Substitutions in a minibinder against phosphocarrier protein

The target is phosphocarrier protein from Alphaproteobacteria.

Target sequence: MSGQQHGSTMADASPGEGDDGAADSADGPVAATCEIVNQRGLHARAAARFVRTAEVFEATVTVFNRGQEVSGHSIMGLMMLAAGQGSCIRIVCDGRQARDALAALTTLIAAGFDES

Starting binder sequence: PPPNYAGKSEDEDYREAAEEFKRHFLAILRQGRKASRKQIRQARRLAEELGEHSPRLSREQWEIVRRLEQ

This is the structural model for those sequences.
């Protein structure tokens, strides 16, 4: 009855519990939820803009919508979300430039991918 | 915001999307598998958008869509 997959080997001998600030708040993933505001939503051009915006940052980007998870580096993956106007997507960025990537992507989405 | 990405990046973005879709769906077709209705729907939308952007890529994408719908 013990289906624990956590593998918590109790190796948590962490006297500093990551509070040393050396990671400069870039240690863990960062995330935001964004509403799609452009009329065509996350269609081919918008998905391509998303990928090009993300690729300039040293970060792994993952996008969630309605229980689906896709890579933010895949144009086809983003289009498969079928995220239309008014829907919300969750963007998770991880890596050295995760905060910069998230800021750029949220700005792009808030601008409607520069579409109406 | 990089200053040199305007304009020409749209052609490259559509080209990348078309290549990504082609690789994915041709692999499905070669395996004799079926794409989901959702996948076919998005493949059609890409073909429509390519029609105003690259007639060659649009024709290639429509050929893939036609095969997927059979």
């Amino acid at each position: 009855m013990s289906g624990q997959q956590h593998g918590s080997t109790m190796a948590d001998a962490s006297p500093g519990e990551g509070d040393d600030g050396a990671a400069d708040s870039a240690d863990g993933p960062v995330a935001a939820t964004c509403e799609i505001v452009n009329q065509r939503g996350l269609h081919a051009r918008a998905a391509a803009r998303f990928v090009r915006t993300a690729e300039v940052f040293e970060a792994t980007v993952t996008v969630f919508n309605r229980g689906q998870e896709v890579s933010g580096h895949s144009i086809m993956g983003l289009m498969m979300l079928a995220a239309g106007q008014g829907s919300c997507i969750r963007i998770v960025c991880d890596g050295r430039q995760a905060r910069d990537a998230l800021a750029a992507l949220t700005t792009l989405i808030a601008a409607g991918f520069d579409e109406s | 915001p990089p200053p040199n990405y305007a304009g020409k990046s749209e052609d490259e973005d559509y080209r990348e999307a078309a290549e990504e879709f082609k690789r994915h769906f041709l692999a499905i077709l070669r395996q004799g598998r079926k794409a989901s209705r959702k996948q076919i729907r998005q493949a059609r939308r890409l073909a429509e958008e390519l029609g105003e952007h690259s007639p060659r890529l649009s024709r290639e994408q429509w050929e893939i869509v036609r095969r997927l719908e059979q």

All structures and effects come from comparing computed models of the complex, not from measurement.

Trial 1 applies Ser9Trp + His24Met to the starting binder, and the predicted effect is strongly negative. Both sites are in helix 1, where Ser9 has no stable contact and His24 rests against target Met76. The variant cannot be placed reliably, so the added bulk at 9 and the lost ring at 24 are both possible causes.

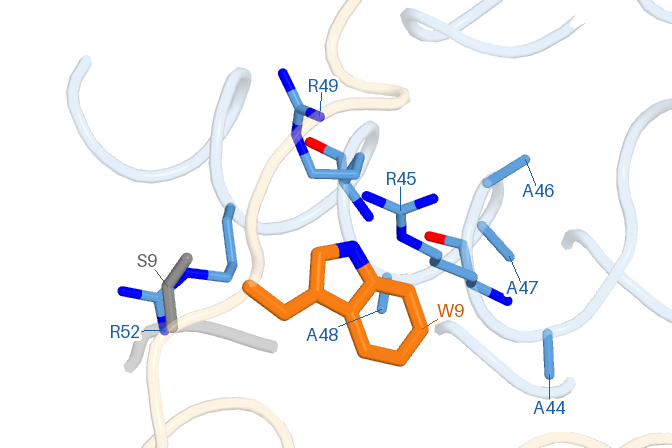
Ser9Trp overlaid on the earlier pose near target Arg45, Arg49 and Arg52, with the old side chain gray, the new one orange and target residues blue. Dashes in these pictures mark polar contacts in a single prediction; the text follows the consensus of the predictions, so the two can differ.

Trial 2, Glu16Val + Glu49Pro, gives much weaker predicted binding. Binder Glu16 only grazes target Ile75, whereas Glu49 in helix 2 hydrogen-bonds to target His43. Proline cannot supply that side-chain bond and may distort the helix, although the variant's contacts are uncertain.

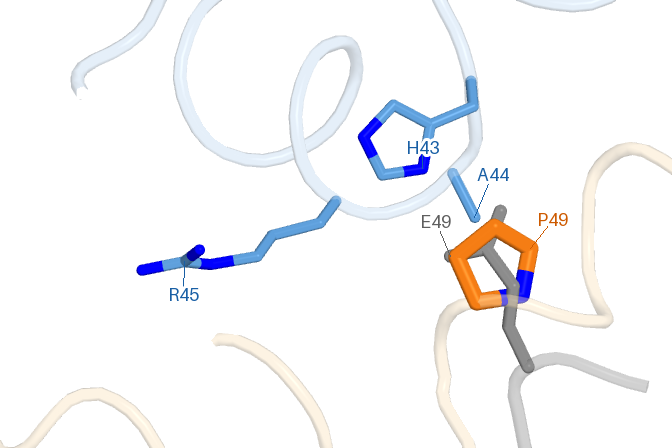
Glu49Pro overlaid on the earlier pose beside target His43, Ala44 and Arg45.

In trial 3, Phe21Arg + Glu49Tyr is expected to hurt considerably. Binder Phe21 in helix 1 lies against target Met76 and Met79, a nonpolar surface that probably suits a charged arginine poorly. Tyrosine also replaces the carboxylate that bonds to target His43. No dependable pose emerges to support either explanation.

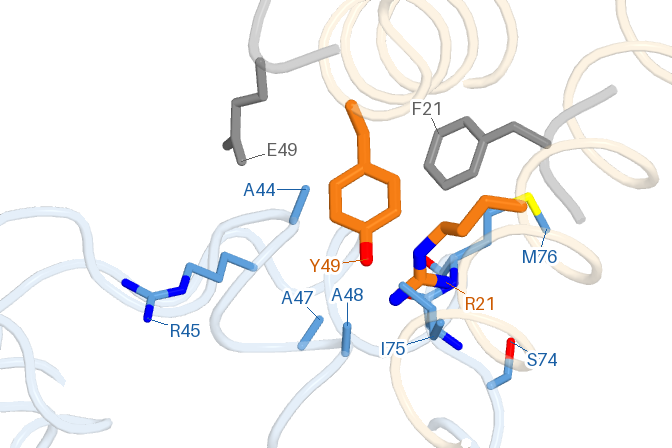
Phe21Arg + Glu49Tyr overlaid on the earlier pose, with target Ala44, Arg45, Ile75 and Met76.

Trial 4 introduces Tyr14Met + Glu20Arg, with a negative predicted effect. In helix 1, Tyr14 contacts target Ala44 and Arg45, while Glu20 hydrogen-bonds to target Ser74 and the backbone of Ile75 and Met76. An arginine side chain cannot accept such bonds, a plausible cost, but the new arrangement is unresolved.

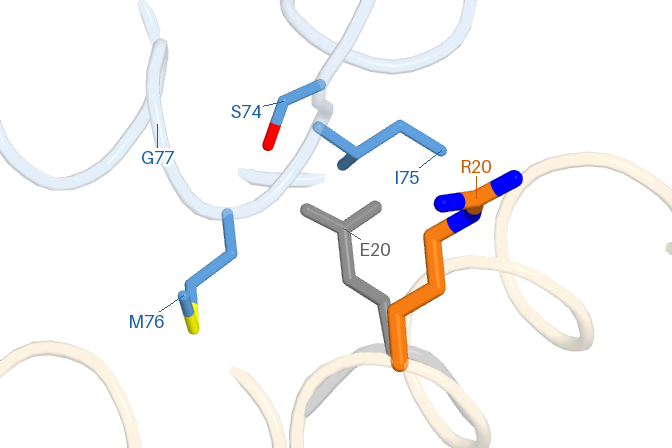
Glu20Arg overlaid on the earlier pose near target Ser74, Ile75 and Met76.

With Phe21Ala + His24Tyr in trial 5, predicted binding is much weaker. Both original rings touch target Met76, and binder Phe21 also reaches target Met79. Alanine may leave a gap that a larger ring one turn away cannot fill, though the modelled placement is too uncertain to show this.

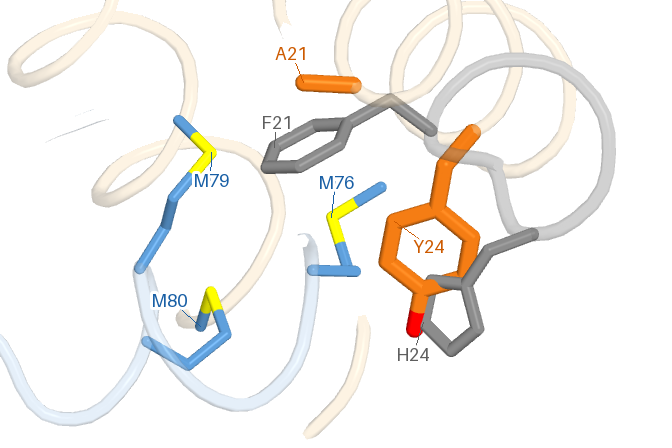
Phe21Ala + His24Tyr with target Met76, Met79 and Met80.

Trial 6 combines Ser9Trp + Phe21Trp and is expected to hurt substantially. Binder position 21 stays aromatic, but tryptophan may be too large for the space beside target Met76 and Met79. Without a reliable pose, and with a second tryptophan at the previously uninvolved position 9, the cause remains open.

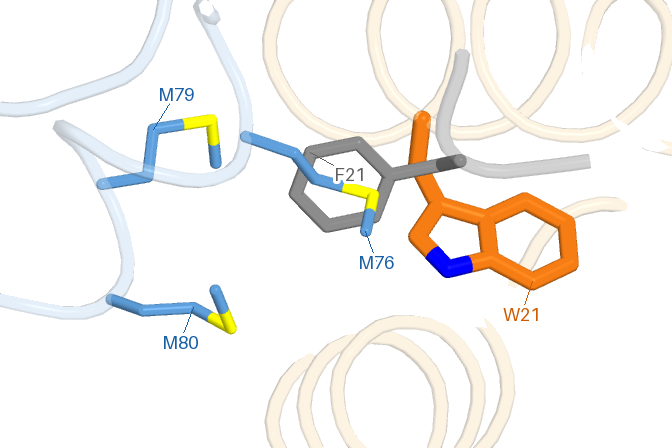
Phe21Trp beside target Met76, Met79 and Met80.

Trial 7 introduces Asp13Leu + Glu16Leu, and the predicted effect is positive. In helix 1, position 13 trades its salt bridge with target Arg52 for packing against Arg52 and Ile75, while still touching Ala48. Binder Leu16 makes no persistent contact. The pose shifts, bringing binder Leu46 against target Met76 and Met79, while binder Phe21 leaves target Met79 and Gln39 leaves target Met80. New nonpolar packing may explain the gain, but neither leucine is tested alone. Both are carried forward in the best design so far.

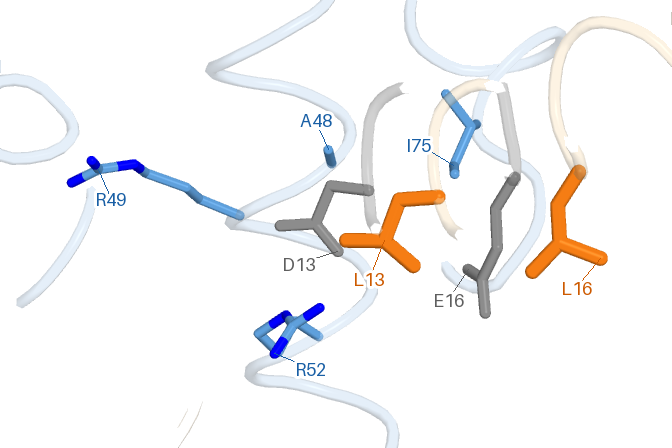
Asp13Leu + Glu16Leu with target Ala48, Arg49, Arg52 and Ile75.

Trial 8 adds Tyr5Ala + Phe21Val to that design, and predicted binding is much weaker. Tyr5, in a binder loop, leans on target Arg52, a contact that alanine does not keep. Binder Val21 still reaches target Met76, but the salt bridge from binder Glu52 to target Arg40 disappears. Removing both rings probably leaves less of the target covered.

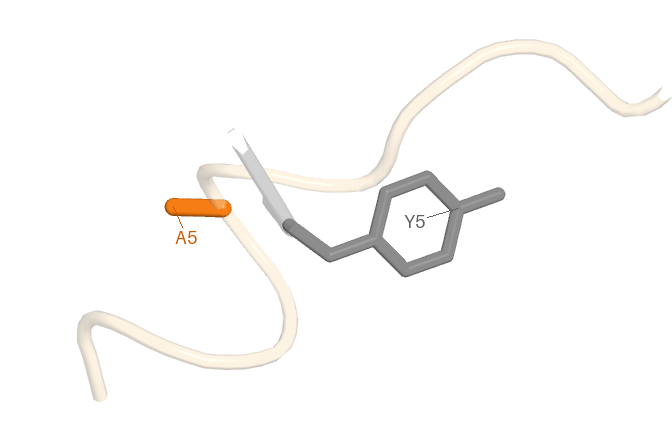
Tyr5Ala with the old binder overlaid on the new pose and no target residue near enough to draw.

For Phe25Ile + Glu49Arg in trial 9, the predicted effect is strongly negative. In the best design so far, Phe25 in helix 1 has no consistent partner, while Glu49 bonds to the backbone of target Ala44 and touches Met79. Reversing its charge near target Arg40 and Arg45 may cause repulsion, although the new contacts cannot be assigned.

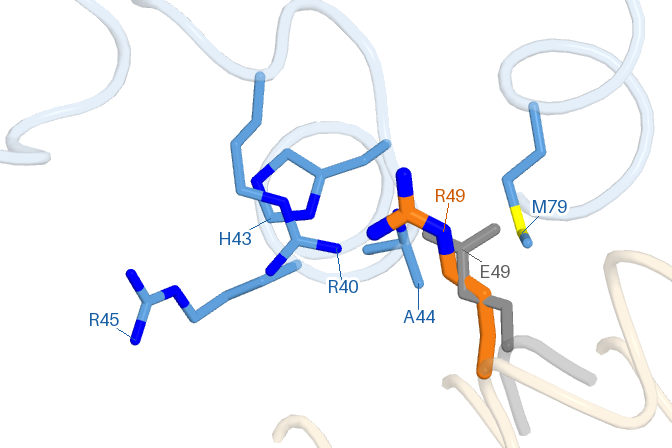
Glu49Arg overlaid on the earlier pose near target Arg40, His43, Ala44 and Arg45.

Trial 10, His24Leu + Leu46Val, is expected to hurt greatly. Binder His24 touches target Met76, and Leu46 in helix 2 spans target Met76, Met79 and Met80. Both replacements are hydrophobic, yet the variant has no trustworthy pose, suggesting that shape and reach also matter here. Valine is shorter than leucine and less suited to a helix.

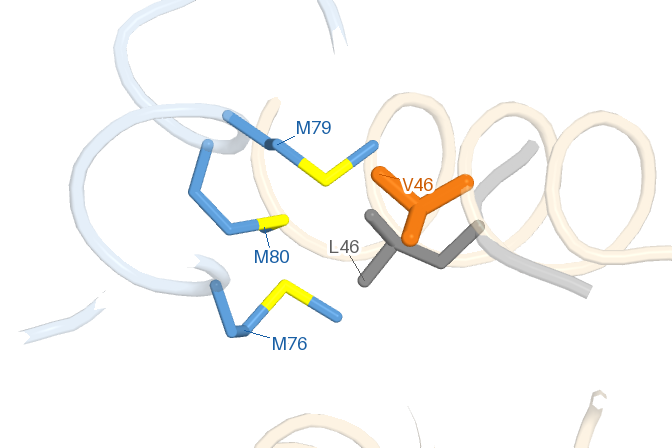
Leu46Val with target Met76, Met79 and Met80.

In trial 11, Phe25Lys + Leu46Phe makes predicted binding much weaker. Binder position 25 still lacks a stable contact, while Phe46 keeps target Met79 and gains Ala44 but loses Met76 and Met80. In the shifted pose, binder Phe21 regains target Met79, and Glu20 loses its bond to the backbone of target Met76. The larger ring may push the binder out of register.

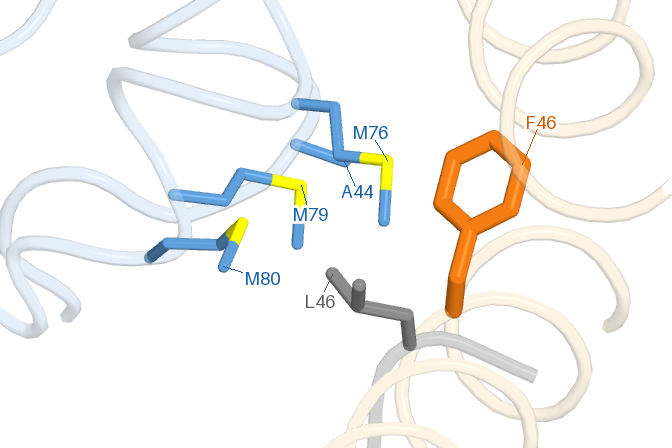
Leu46Phe with target Ala44, Met76, Met79 and Met80.

Trial 12 tests Glu10Arg + Phe21Ile, with a strongly negative predicted effect. Glu10 in helix 1 only brushes target Arg45 and Arg52, but an arginine there could repel both. Isoleucine meanwhile removes the flat ring that meets target Met76. Both explanations are tentative because the variant's position is poorly defined.

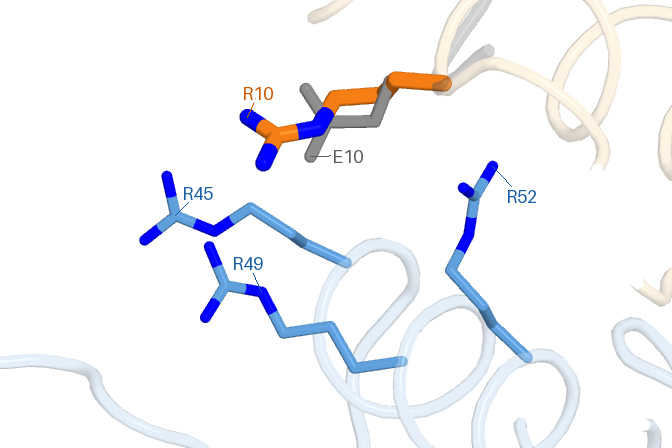
Glu10Arg overlaid on the earlier pose near target Arg45, Arg49 and Arg52.

Lys8Met + His24Asp, in trial 13, is expected to hurt markedly. Lys8 in helix 1 forms a salt bridge with target Glu55 and bonds through its backbone to target Arg52, whereas methionine only rests against Arg52. Binder Asp24 still touches target Met76, but its charge probably suits that surface poorly. The pose moves, separating binder Leu46 from target Met76, and new packing by binder Glu10, Leu16 and Glu20 does not appear to compensate.

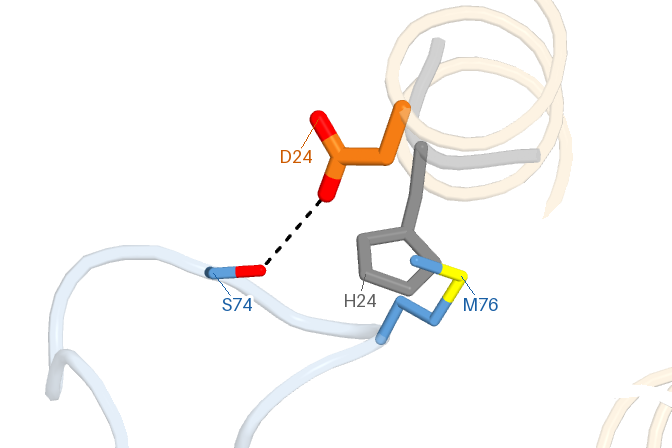
His24Asp near target Ser74 and Met76, with the old binder overlaid on the new pose.

Trial 14, His24Asp + Gln42Arg, yields much weaker predicted binding. Binder His24 contacts target Met76, and Gln42 in helix 2 contacts target Met80. Placing charges beside these methionines is plausibly unfavorable, but the model offers no reliable view of the new contacts.

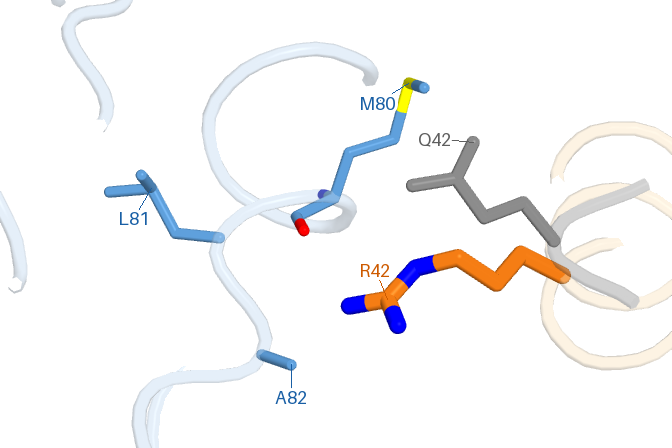
Gln42Arg overlaid on the earlier pose near target Met80, Leu81 and Ala82.

Trial 15 tests Leu13Asp + Lys38Ala, and predicted binding is much stronger. The restored binder Asp13 exchanges leucine's packing against target Ala48, Arg52 and Ile75 for salt bridges with Arg45, Arg49 and Arg52. In helix 2, Ala38 lightly touches target Met80, where lysine had no lasting contact. As the pose shifts, binder Ser9 gains hydrogen bonds to target Arg49 and Arg52, and Glu10 settles against target Arg45, while some packing on target Ala44 and Met76 is lost. Charge pairing probably contributes, but the starting design also has Asp13, so its value may depend on Leu16, Ala38 or both. This variant becomes the best design so far.

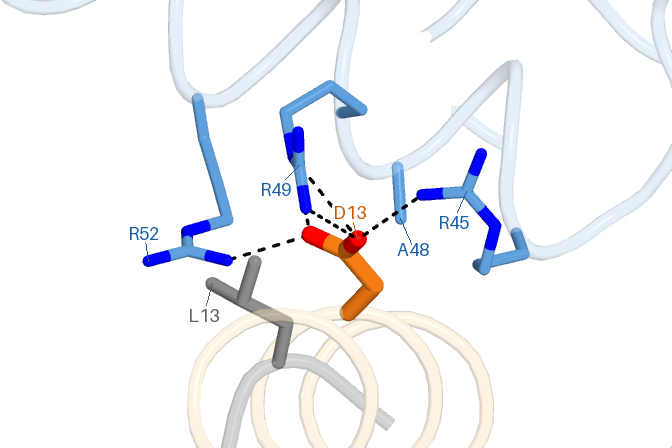
Leu13Asp near target Arg45, Ala48, Arg49 and Arg52, with the old binder overlaid on the new pose.

In trial 16, Glu10Val + Phe25Met has a negative predicted effect. Both binder positions keep their partners, target Arg45 for 10 and target Met76 for 25. Binder Ala17 gains target Ala44, but Leu16 and Ala17 lose target Ile75, and binder Glu49 loses its bond to the target Ala44 backbone. These losses, or the missing negative charge beside target Arg45, may explain the decline.

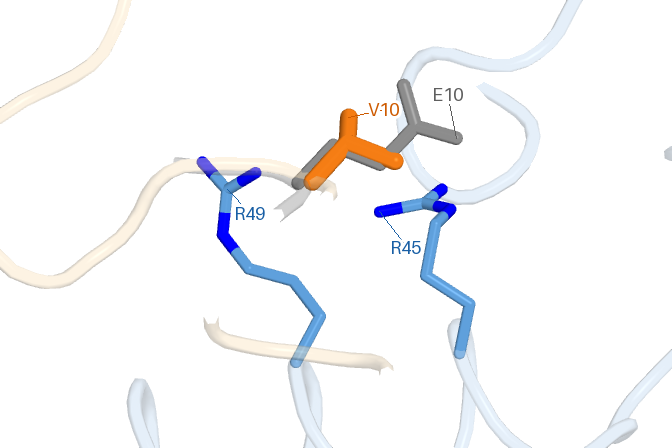
Glu10Val with target Arg45 and Arg49.

The best design overall comes from trial 15. It differs from the start by Glu16Leu + Lys38Ala, and its predicted binding is much stronger.

Final binder sequence: PPPNYAGKSEDEDYRLAAEEFKRHFLAILRQGRKASRAQIRQARRLAEELGEHSPRLSREQWEIVRRLEQ

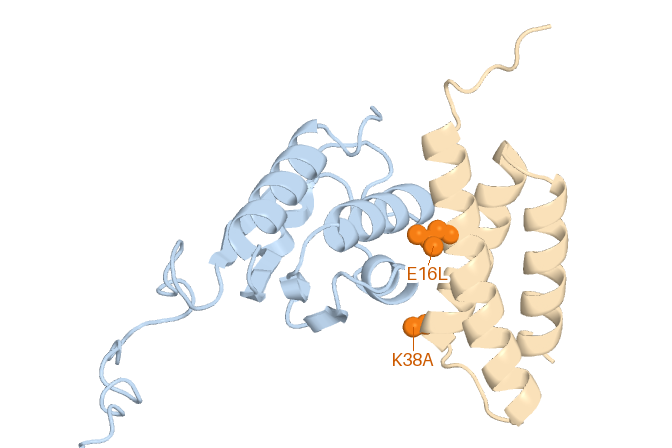
The final complex, with the target pale blue, the binder pale orange and side chains that differ from the start as orange spheres.

The predictions favor acidic and polar groups facing target Arg45, Arg49 and Arg52, supplied by binder Asp13, Glu10 and the small Ser9, with Tyr14 packing alongside. They also favor carboxylates at binder position 20, for target Ser74 and the adjoining backbone, and at 49, for target His43 and Ala44. Binder Glu52 adds a salt bridge to target Arg40. On the nonpolar surface, binder Leu16 and Ala17 cover target Ile75, while the rings of binder Phe21, His24 and Phe25 and the neutral Gln39 and Gln42 cover the patch formed by target Met76, Met79 and Met80.

The predictions disfavor new charges against those methionines, arginine in place of binder Glu10, Glu20 or Glu49, proline at 49, tryptophan at 9, and changes in size or shape at 21 and 46. Because every trial pairs substitutions, these preferences are inferences rather than isolated effects.